Side-chain swaps in an antibody Fv against an immunity repressor

The target, an immunity repressor: MDDYGKRFGDAVAAELRAQRARKRITFDALAAQTGLAKTTVLNYLNGHRDIPMPAFFDLCRALDVSPRAIFLAAQDAIEDQ

The starting Fv: VH: EVQLQQSGPELVKPGASVKMSCKASGYSITDGRMHWVKQKPGQGLEWIGYIFTRKGEIKYNEKFKGKATLTSDKSSSTAYMELSSLTSEDSAVYYCARFTPHEYWGQGTLVTVSA VL: DIVMTQSPATLSVTPGDRVSLSCRASQSVDDRLHWYRQKSHESPRLLIKYVTLLDSGIPSRFSGSGSGSDFTLSINSVEPEDVGVYYCQNRYQLPYTFGSGTKLEIK

Folding the sequences together gives this model.
């Protein structure tokens, strides 16, 4: 149980990080669009800190990705572990 | 680097069987599902089934039950598919693929069934 | 089985055009919908996963939209390398099913 939540959270961060890179959105732009400090965005996307739900939705909006798509991708990524 | 390397083309007669291989490198085949997909010349894609070696789980598309048999050998990290009672409808390219966590496809194995 | 219907069957375009490819499912696929491109004599290549997410190495000119049973793949400026057949795929329930494909050609 405790391992599942961490694995899921890590998969969410990894997918957000991947989508940022693929869409060529800078960390500075993402910070500006979300209103978060750049270091906070880095800590969230690198998995150094858990992403609070409000920040998660703000990050998805700034990246123009569906929160639902991120959850589905993360869920499927860890299901075979 | 993950790679799926499939066995070479097969020219076989109707009624025979053929067994093709898909060798995984860069990861162990026990770490997820290996899918198989059929593509007849000039046509679309059909999902055949998957094998999940670690969990001992095999699933088939009903259209391929009795036609395809999926197995694996974890020591060689190789998945296999055997097609039985071959007919001209079995002439196709057959792909192995991994869908999660990252997508990889083999290069395909051409099977030609000819009298 | 979930039937995936793609349109148009063939799309002929000039480089630089914006194009949209349609995929409709016979029932909701709950956004477990993926897009592939297959170039001549190659394996299928995943472009878009879960309706909207780019796969690794896919340029941002590709995008996906839609939900439930009605989906669109868009290319905002077609390049010559985009020639090929595009397939949508249901990964919601077994058997996984692919659409019949849309062939993209350059005029």
């Amino acid at each position: 149980m405790d391992d599942y939540g961490k694995r899921f959270g890590d998969a969410v961060a990894a997918e957000l990080r991947a989508q940022r890179a693929r869409k060529r959105i800078t960390f500075d732009a993402l910070a500006a669009q979300t209103g978060l400090a750049k270091t906070t965005v880095l800590n969230y996307l690198n998995g150094h800190r858990d992403i609070p739900m409000p920040a998660f939705f703000d990050l998805c909006r700034a990246l123009d990705v569906s929160p639902r798509a991120i959850f589905l991708a993360a869920q499927d990524a860890i299901e075979d572990q | 680097e993950v790679q799926l390397q499939q066995s070479g083309p097969e020219l076989v007669k109707p009624g025979a069987s053929v067994k093709m291989s898909c060798k995984a490198s860069g990861y162990s085949i026990t770490d997820g599902r290996m899918h198989w997909v059929k593509q007849k010349p000039g046509q679309g894609l059909e999902w055949i089934g998957y094998i999940f070696t670690r969990k001992g789980e095999i699933k088939y598309n009903e259209k391929f039950k009795g036609k395809a048999t999926l197995t694996s050998d974890k020591s060689s990290s190789t998945a296999y598919m055997e097609l039985s009672s071959l007919t001209s409808e079995d002439s196709a390219v057959y792909y192995c693929a991994r869908f999660t966590p990252h997508e990889y496809w083999g290069q395909g194995t051409l099977v030609t069934v000819s009298a | 089985d979930i039937v995936m219907t793609q349109s148009p069957a063939t799309l002929s375009v000039t480089p630089g055009d914006r194009v949209s490819l349609s995929c409709r499912a016979s029932q909701s696929v709950d956004d477990r919908l993926h897009w592939y491109r297959q170039k001549s004599h190659e394996s299928p290549r995943l472009l878009i996963k879960y309706v909207t997410l780019l796969d690794s190495g896919i340029p941002s000119r590709f995008s996906g939209s839609g939900s439930g049973s009605d989906f669109t793949l868009s290319i905002n400026s077609v390049e010559p390398e985009d020639v090929g057949v595009y397939y949508c795929q249901n990964r919601y329930q077994l058997p996984y099913t692919f659409g019949s494909g849309t062939k993209l050609e350059i005029k």

The site is largely helical. VL meets target residues Glu15, Gln19, Arg22 and the stretch from Val65 to Asp76, while VH meets Ala77 and Asp80. Binder residues carry a VH or VL label and are numbered sequentially along each chain; unlabelled residues are the target's. All structures and binding outcomes here are computed, not measured. Each mutant is compared with its parent sequence, the best design so far.

VH Asp31, in CDR-H1, only grazes Asp80. Is VH Asp31Asn expected to keep, gain or lose binding?

Prediction: Likely to gain binding, and this becomes the parent sequence. The asparagine has no lasting contact, and VL Arg32 leaves Leu72, so the contacts do not explain the gain.

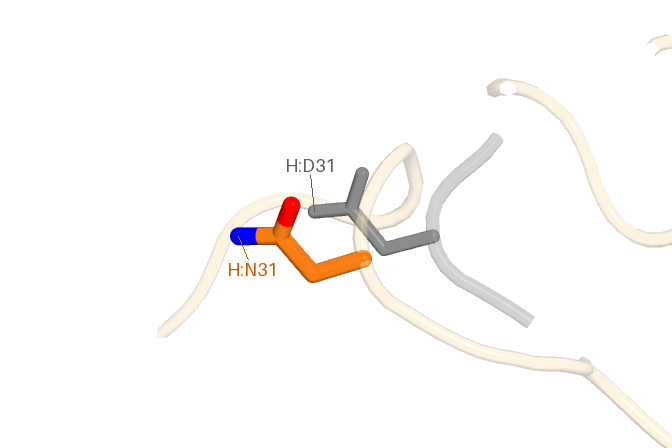
VH Asp31Asn, old side chain gray and new orange; target residues, blue in close-ups, are too distant to appear here. Here and below, any dashes link polar atoms that lie close in one sampled model; a bond that most other predictions lack is treated as absent in the text.

VH Asn31 has no steady partner, while VL Tyr50, in CDR-L2, lies against Ala69, Leu72, Ala73 and Asp76, hydrogen bonding to the last. What is the binding consequence of VH Asn31Phe/VL Tyr50His?

Prediction: Greatly reduced binding. The histidine keeps the hydrogen bond but no longer packs against Asp76, and the phenylalanine finds no partner. The smaller ring may cover the helix less well, though either swap could be responsible.

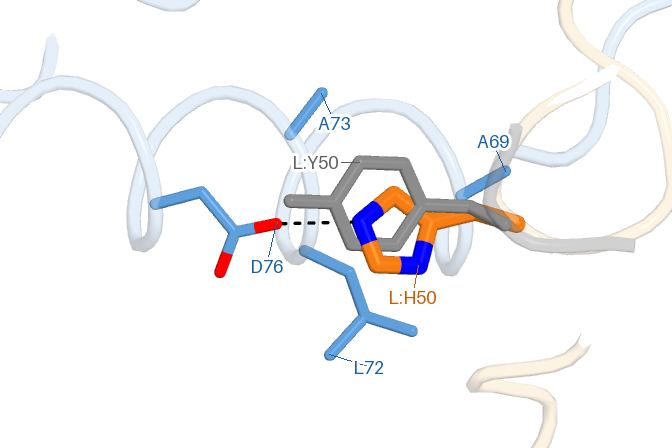
VL Tyr50His beside target Ala69, Leu72, Ala73 and Asp76.

VL Leu53, in CDR-L2, nestles among Glu15, Gln19, Val65, Ala69 and Ile70. Any binding penalty from VL Leu53Val?

Prediction: Yes, a penalty. Valine merely brushes Glu15, Gln19 and Ala69, and neighbouring VL Leu54 loses its backbone hydrogen bond to Gln19. The shorter side chain probably leaves this pocket underfilled.

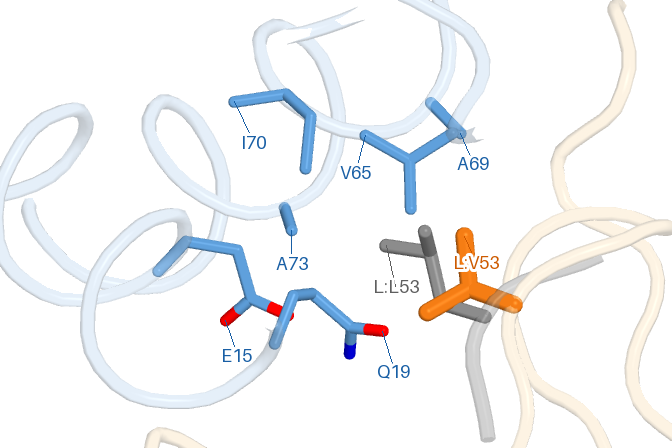
VL Leu53Val among target Glu15, Gln19, Val65, Ala69 and Ile70.

VH Thr53, in CDR-H2, makes no consistent contact. Is VH Thr53Ile likely to make the binder stickier?

Prediction: No, likely about unchanged, so the parent sequence stays. Isoleucine does not engage the target either, which presumably leaves its extra hydrophobic surface unused.

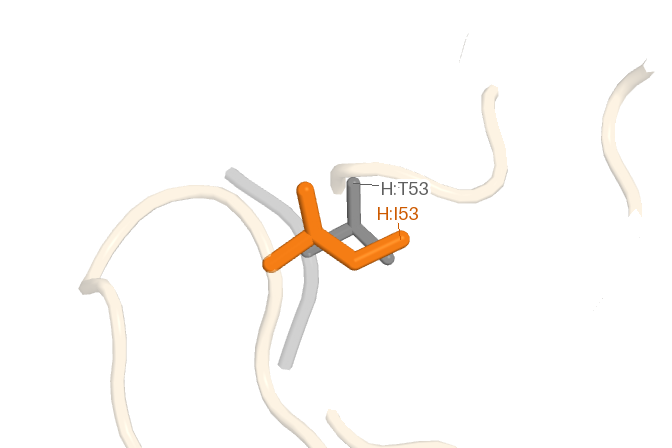
VH Thr53Ile, with no target residue near enough to draw.

VH Lys55, in CDR-H2, hydrogen bonds to the Glu79 backbone, while VH His102, in CDR-H3, has no regular partner. Does VH Lys55Tyr/VH His102Asp improve complementarity at the interface?

Prediction: No, binding worsens sharply, and the Fv cannot be placed reliably on the target. With no trustworthy contacts to read, the cause remains open between the swaps.

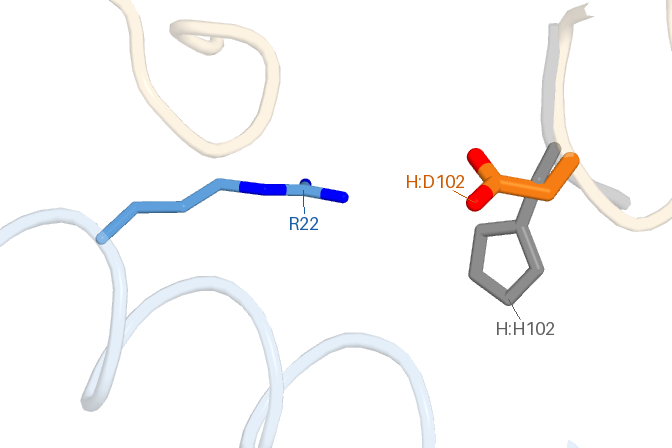
VH His102Asp near target Arg22, with the mutant overlaid on its parent's pose.

VH Arg33, in CDR-H1, forms a salt bridge with Asp80. Should VH Arg33Tyr keep, gain or lose binding?

Prediction: Likely to lose a great deal. The Fv docks differently, with the tyrosine against Ala29 and Gln33 of the target. The bulky ring may fit the original arrangement poorly or favor this other patch.

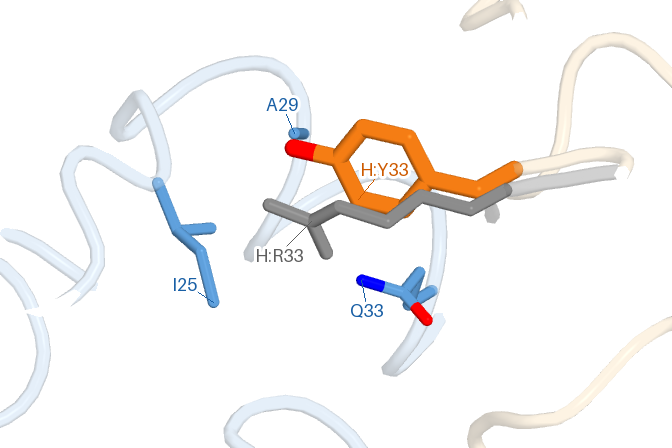
VH Arg33Tyr with target Ile25, Ala29 and Gln33, the parent overlaid on the mutant's pose.

VH His102 has no lasting contact, and VL Asp31, in CDR-L1, forms a salt bridge with Arg68. What does VH His102Leu/VL Asp31Tyr do to binding?

Prediction: Enhanced binding, and both swaps enter the parent sequence. The tyrosine spreads over Ser66, Arg68 and Ala69, while the leucine finds no partner. VL Thr52 gains a hydrogen bond to the Ser66 backbone, and VL Arg32 returns to Leu72 but releases Gln75. Aromatic packing plausibly outweighs the lost salt bridge, although neither swap is tested alone.

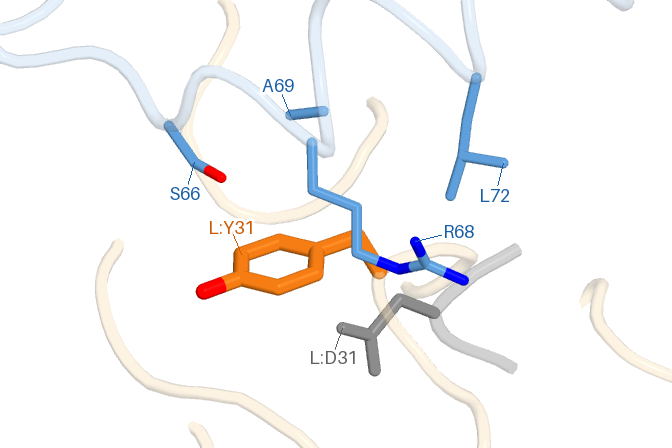
VL Asp31Tyr beside target Ser66, Arg68, Ala69 and Leu72.

VH Arg54, in CDR-H2, hydrogen bonds to the Gln81 backbone, and VL Tyr31 covers Ser66, Arg68 and Ala69. Any binding penalty from VH Arg54Lys/VL Tyr31Met?

Prediction: Yes, a penalty. The lysine loses hold of the target, and the methionine rests on Arg68 and Leu72, leaving Ser66 and Ala69. The cost could come from the missing hydrogen bond, the missing ring or both.

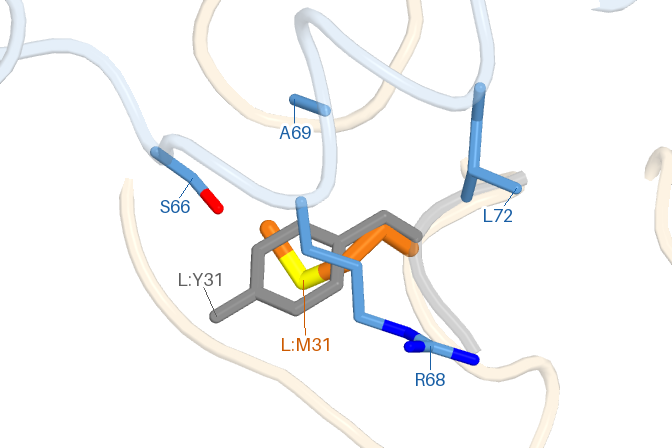
VL Tyr31Met beside target Ser66, Arg68, Ala69 and Leu72.

VL Leu54, in CDR-L2, leans on Arg22 and Lys23, and its backbone hydrogen bonds to Gln19 and Arg22. Is VL Leu54Pro likely to make the binder stickier?

Prediction: No, likely less sticky. Proline keeps only the bond to Gln19; VL Ser60 also leaves Lys23, and VL Thr52 loses its bond to Ser66. The compact, rigid ring probably lacks leucine's reach and may reshape the loop.

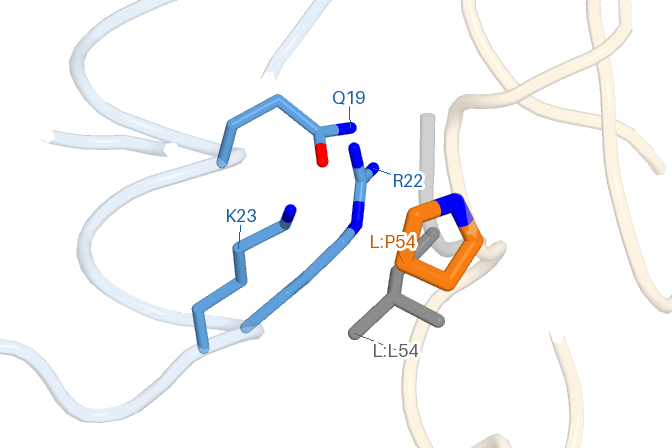
VL Leu54Pro with target Gln19, Arg22 and Lys23.

VH Arg33 still pairs with Asp80. Does VH Arg33Thr improve complementarity?

Prediction: No, binding is about unchanged, and the arginine stays. Threonine makes no stable contact, while VH Phe52 picks up Gln81. The salt bridge thus seems dispensable, suggesting that the earlier tyrosine did more than remove a charge.

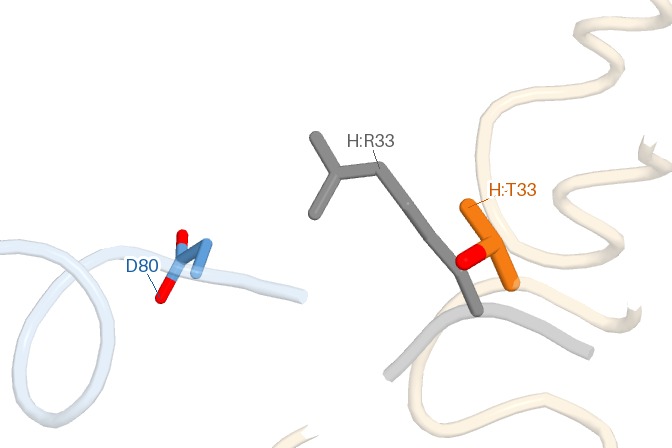
VH Arg33Thr near target Asp80.

VL Thr52, in CDR-L2, hydrogen bonds to the Ser66 backbone. Is VL Thr52Asp expected to keep, gain or lose binding?

Prediction: Likely to gain binding, and the swap joins the parent sequence. Aspartate retains that bond, adds another to the Ser66 side chain and settles against Val65 and Ser66. A carboxylate can accept hydrogen bonds from both backbone amide and hydroxyl, which probably suits this target loop.

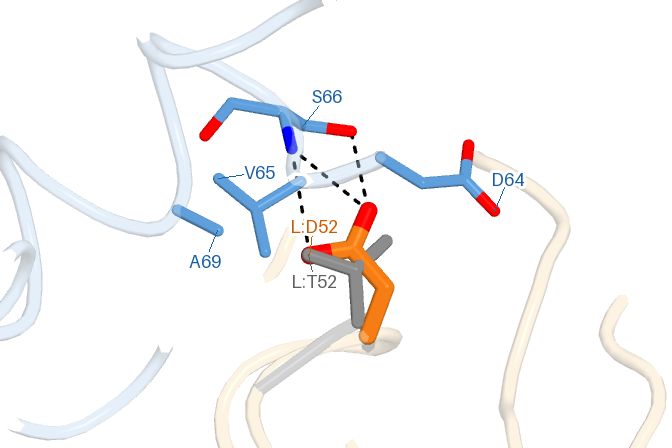
VL Thr52Asp beside target Asp64, Val65, Ser66 and Ala69.

VL Leu53 remains surrounded by Glu15, Gln19, Val65, Ala69 and Ile70. What is the binding consequence of VL Leu53Phe?

Prediction: Greatly reduced binding. The ring keeps these partners except Glu15, but VL Asp30 loses Arg68 and VL Tyr31 loses Ser66. Phenylalanine may be too bulky, displacing CDR-L1. Together with valine's result, this suggests a pocket sized for leucine.

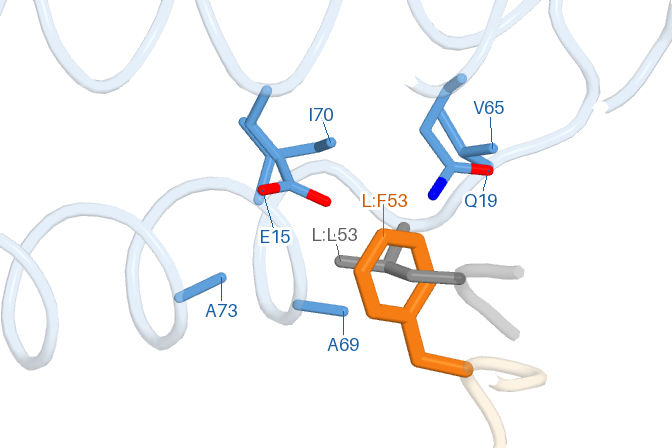
VL Leu53Phe among target Glu15, Gln19, Val65, Ala69 and Ile70.

VL Lys49, in the framework, forms a salt bridge with Glu15 and sits near the similarly charged Arg22. Any binding penalty from VL Lys49Gln?

Prediction: Yes, a heavy one. Glutamine holds no target residue, and again VL Asp30 loses Arg68 and VL Tyr31 loses Ser66. Attraction to Glu15 apparently matters more than any repulsion from Arg22.

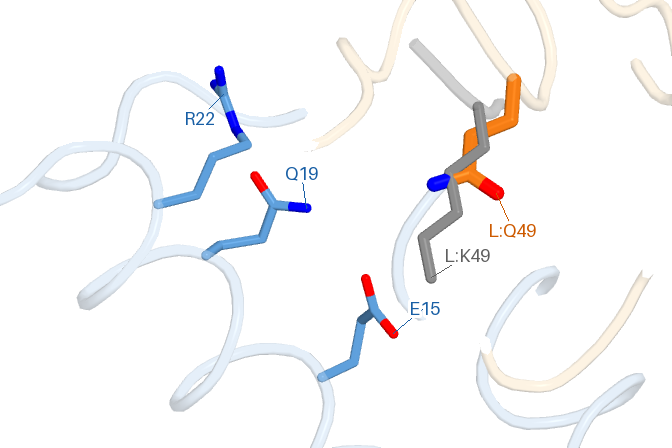
VL Lys49Gln with target Glu15, Gln19 and Arg22.

VH Arg54 now hydrogen bonds to the backbone of Asp80 and Gln81, while VL Asp30, in CDR-L1, rests against Arg68 in a salt bridge. Is VH Arg54Ser/VL Asp30Gly likely to make the binder stickier?

Prediction: No, likely far less sticky. Neither small residue engages the target, and the Fv adopts another orientation. Removing polar anchors from both chains may let it slip, though their shares cannot be separated.

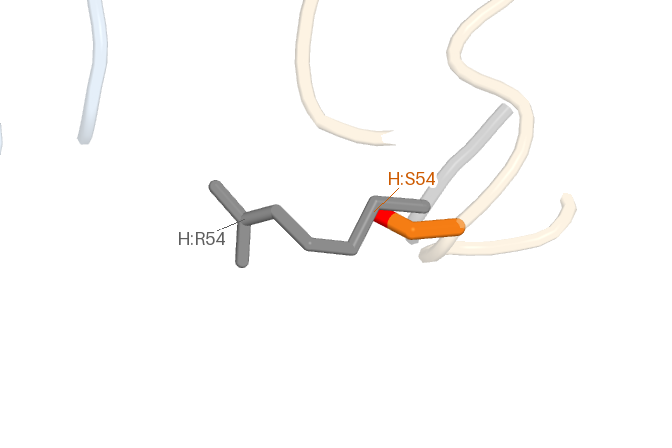
VH Arg54Ser, the parent overlaid on the mutant's pose, with no target residue near enough to draw.

VL Asp30 pairs with Arg68 in the parent sequence. Does VL Asp30Ser improve complementarity?

Prediction: No, binding worsens. Serine has no steady partner, VL Tyr31 leaves Ser66 and VL Arg32 leaves Leu72. New VH contacts with Asp80 do not compensate, suggesting that the negative charge helps hold CDR-L1 in place.

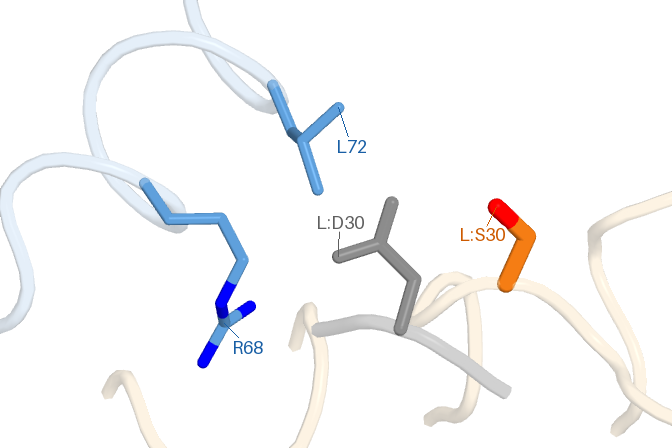
VL Asp30Ser near target Arg68 and Leu72.

The best design carries VH Asp31Asn/VH His102Leu/VL Asp31Tyr/VL Thr52Asp and is predicted to bind far better than the start, with a confidently modelled interface.

Its sequence: VH: EVQLQQSGPELVKPGASVKMSCKASGYSITNGRMHWVKQKPGQGLEWIGYIFTRKGEIKYNEKFKGKATLTSDKSSSTAYMELSSLTSEDSAVYYCARFTPLEYWGQGTLVTVSA VL: DIVMTQSPATLSVTPGDRVSLSCRASQSVDYRLHWYRQKSHESPRLLIKYVDLLDSGIPSRFSGSGSGSDFTLSINSVEPEDVGVYYCQNRYQLPYTFGSGTKLEIK

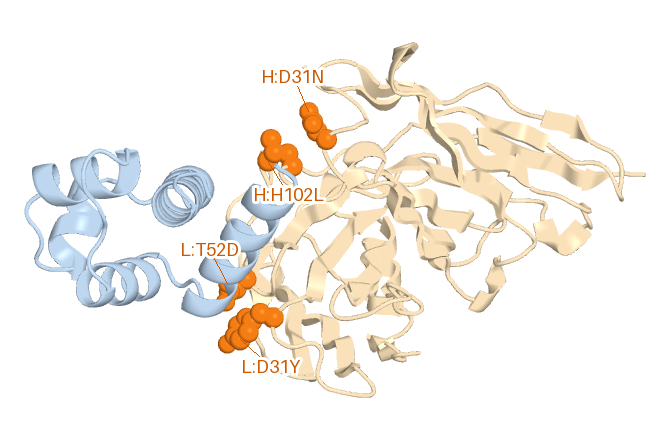
The final complex, target pale blue and binder pale orange, with side chains that differ from the start as orange spheres.

What does this target want from a binder? The predictions favor an interface carried mainly by VL, with complementary charges: VL Lys49 for Glu15 and VL Asp30 for Arg68. They favor leucine at VL 53 to fill the pocket, leucine at VL 54 to reach Arg22 and Lys23, and a carboxylate at VL 52 for Ser66. Tyrosines at VL 31 and VL 50 and arginine at VH 54 also look useful, though only paired swaps support them. VH 33 tolerates threonine but not tyrosine. The predictions argue against shrinking or enlarging VL Leu53, putting proline at VL 54, and neutralizing VL Lys49 or VL Asp30.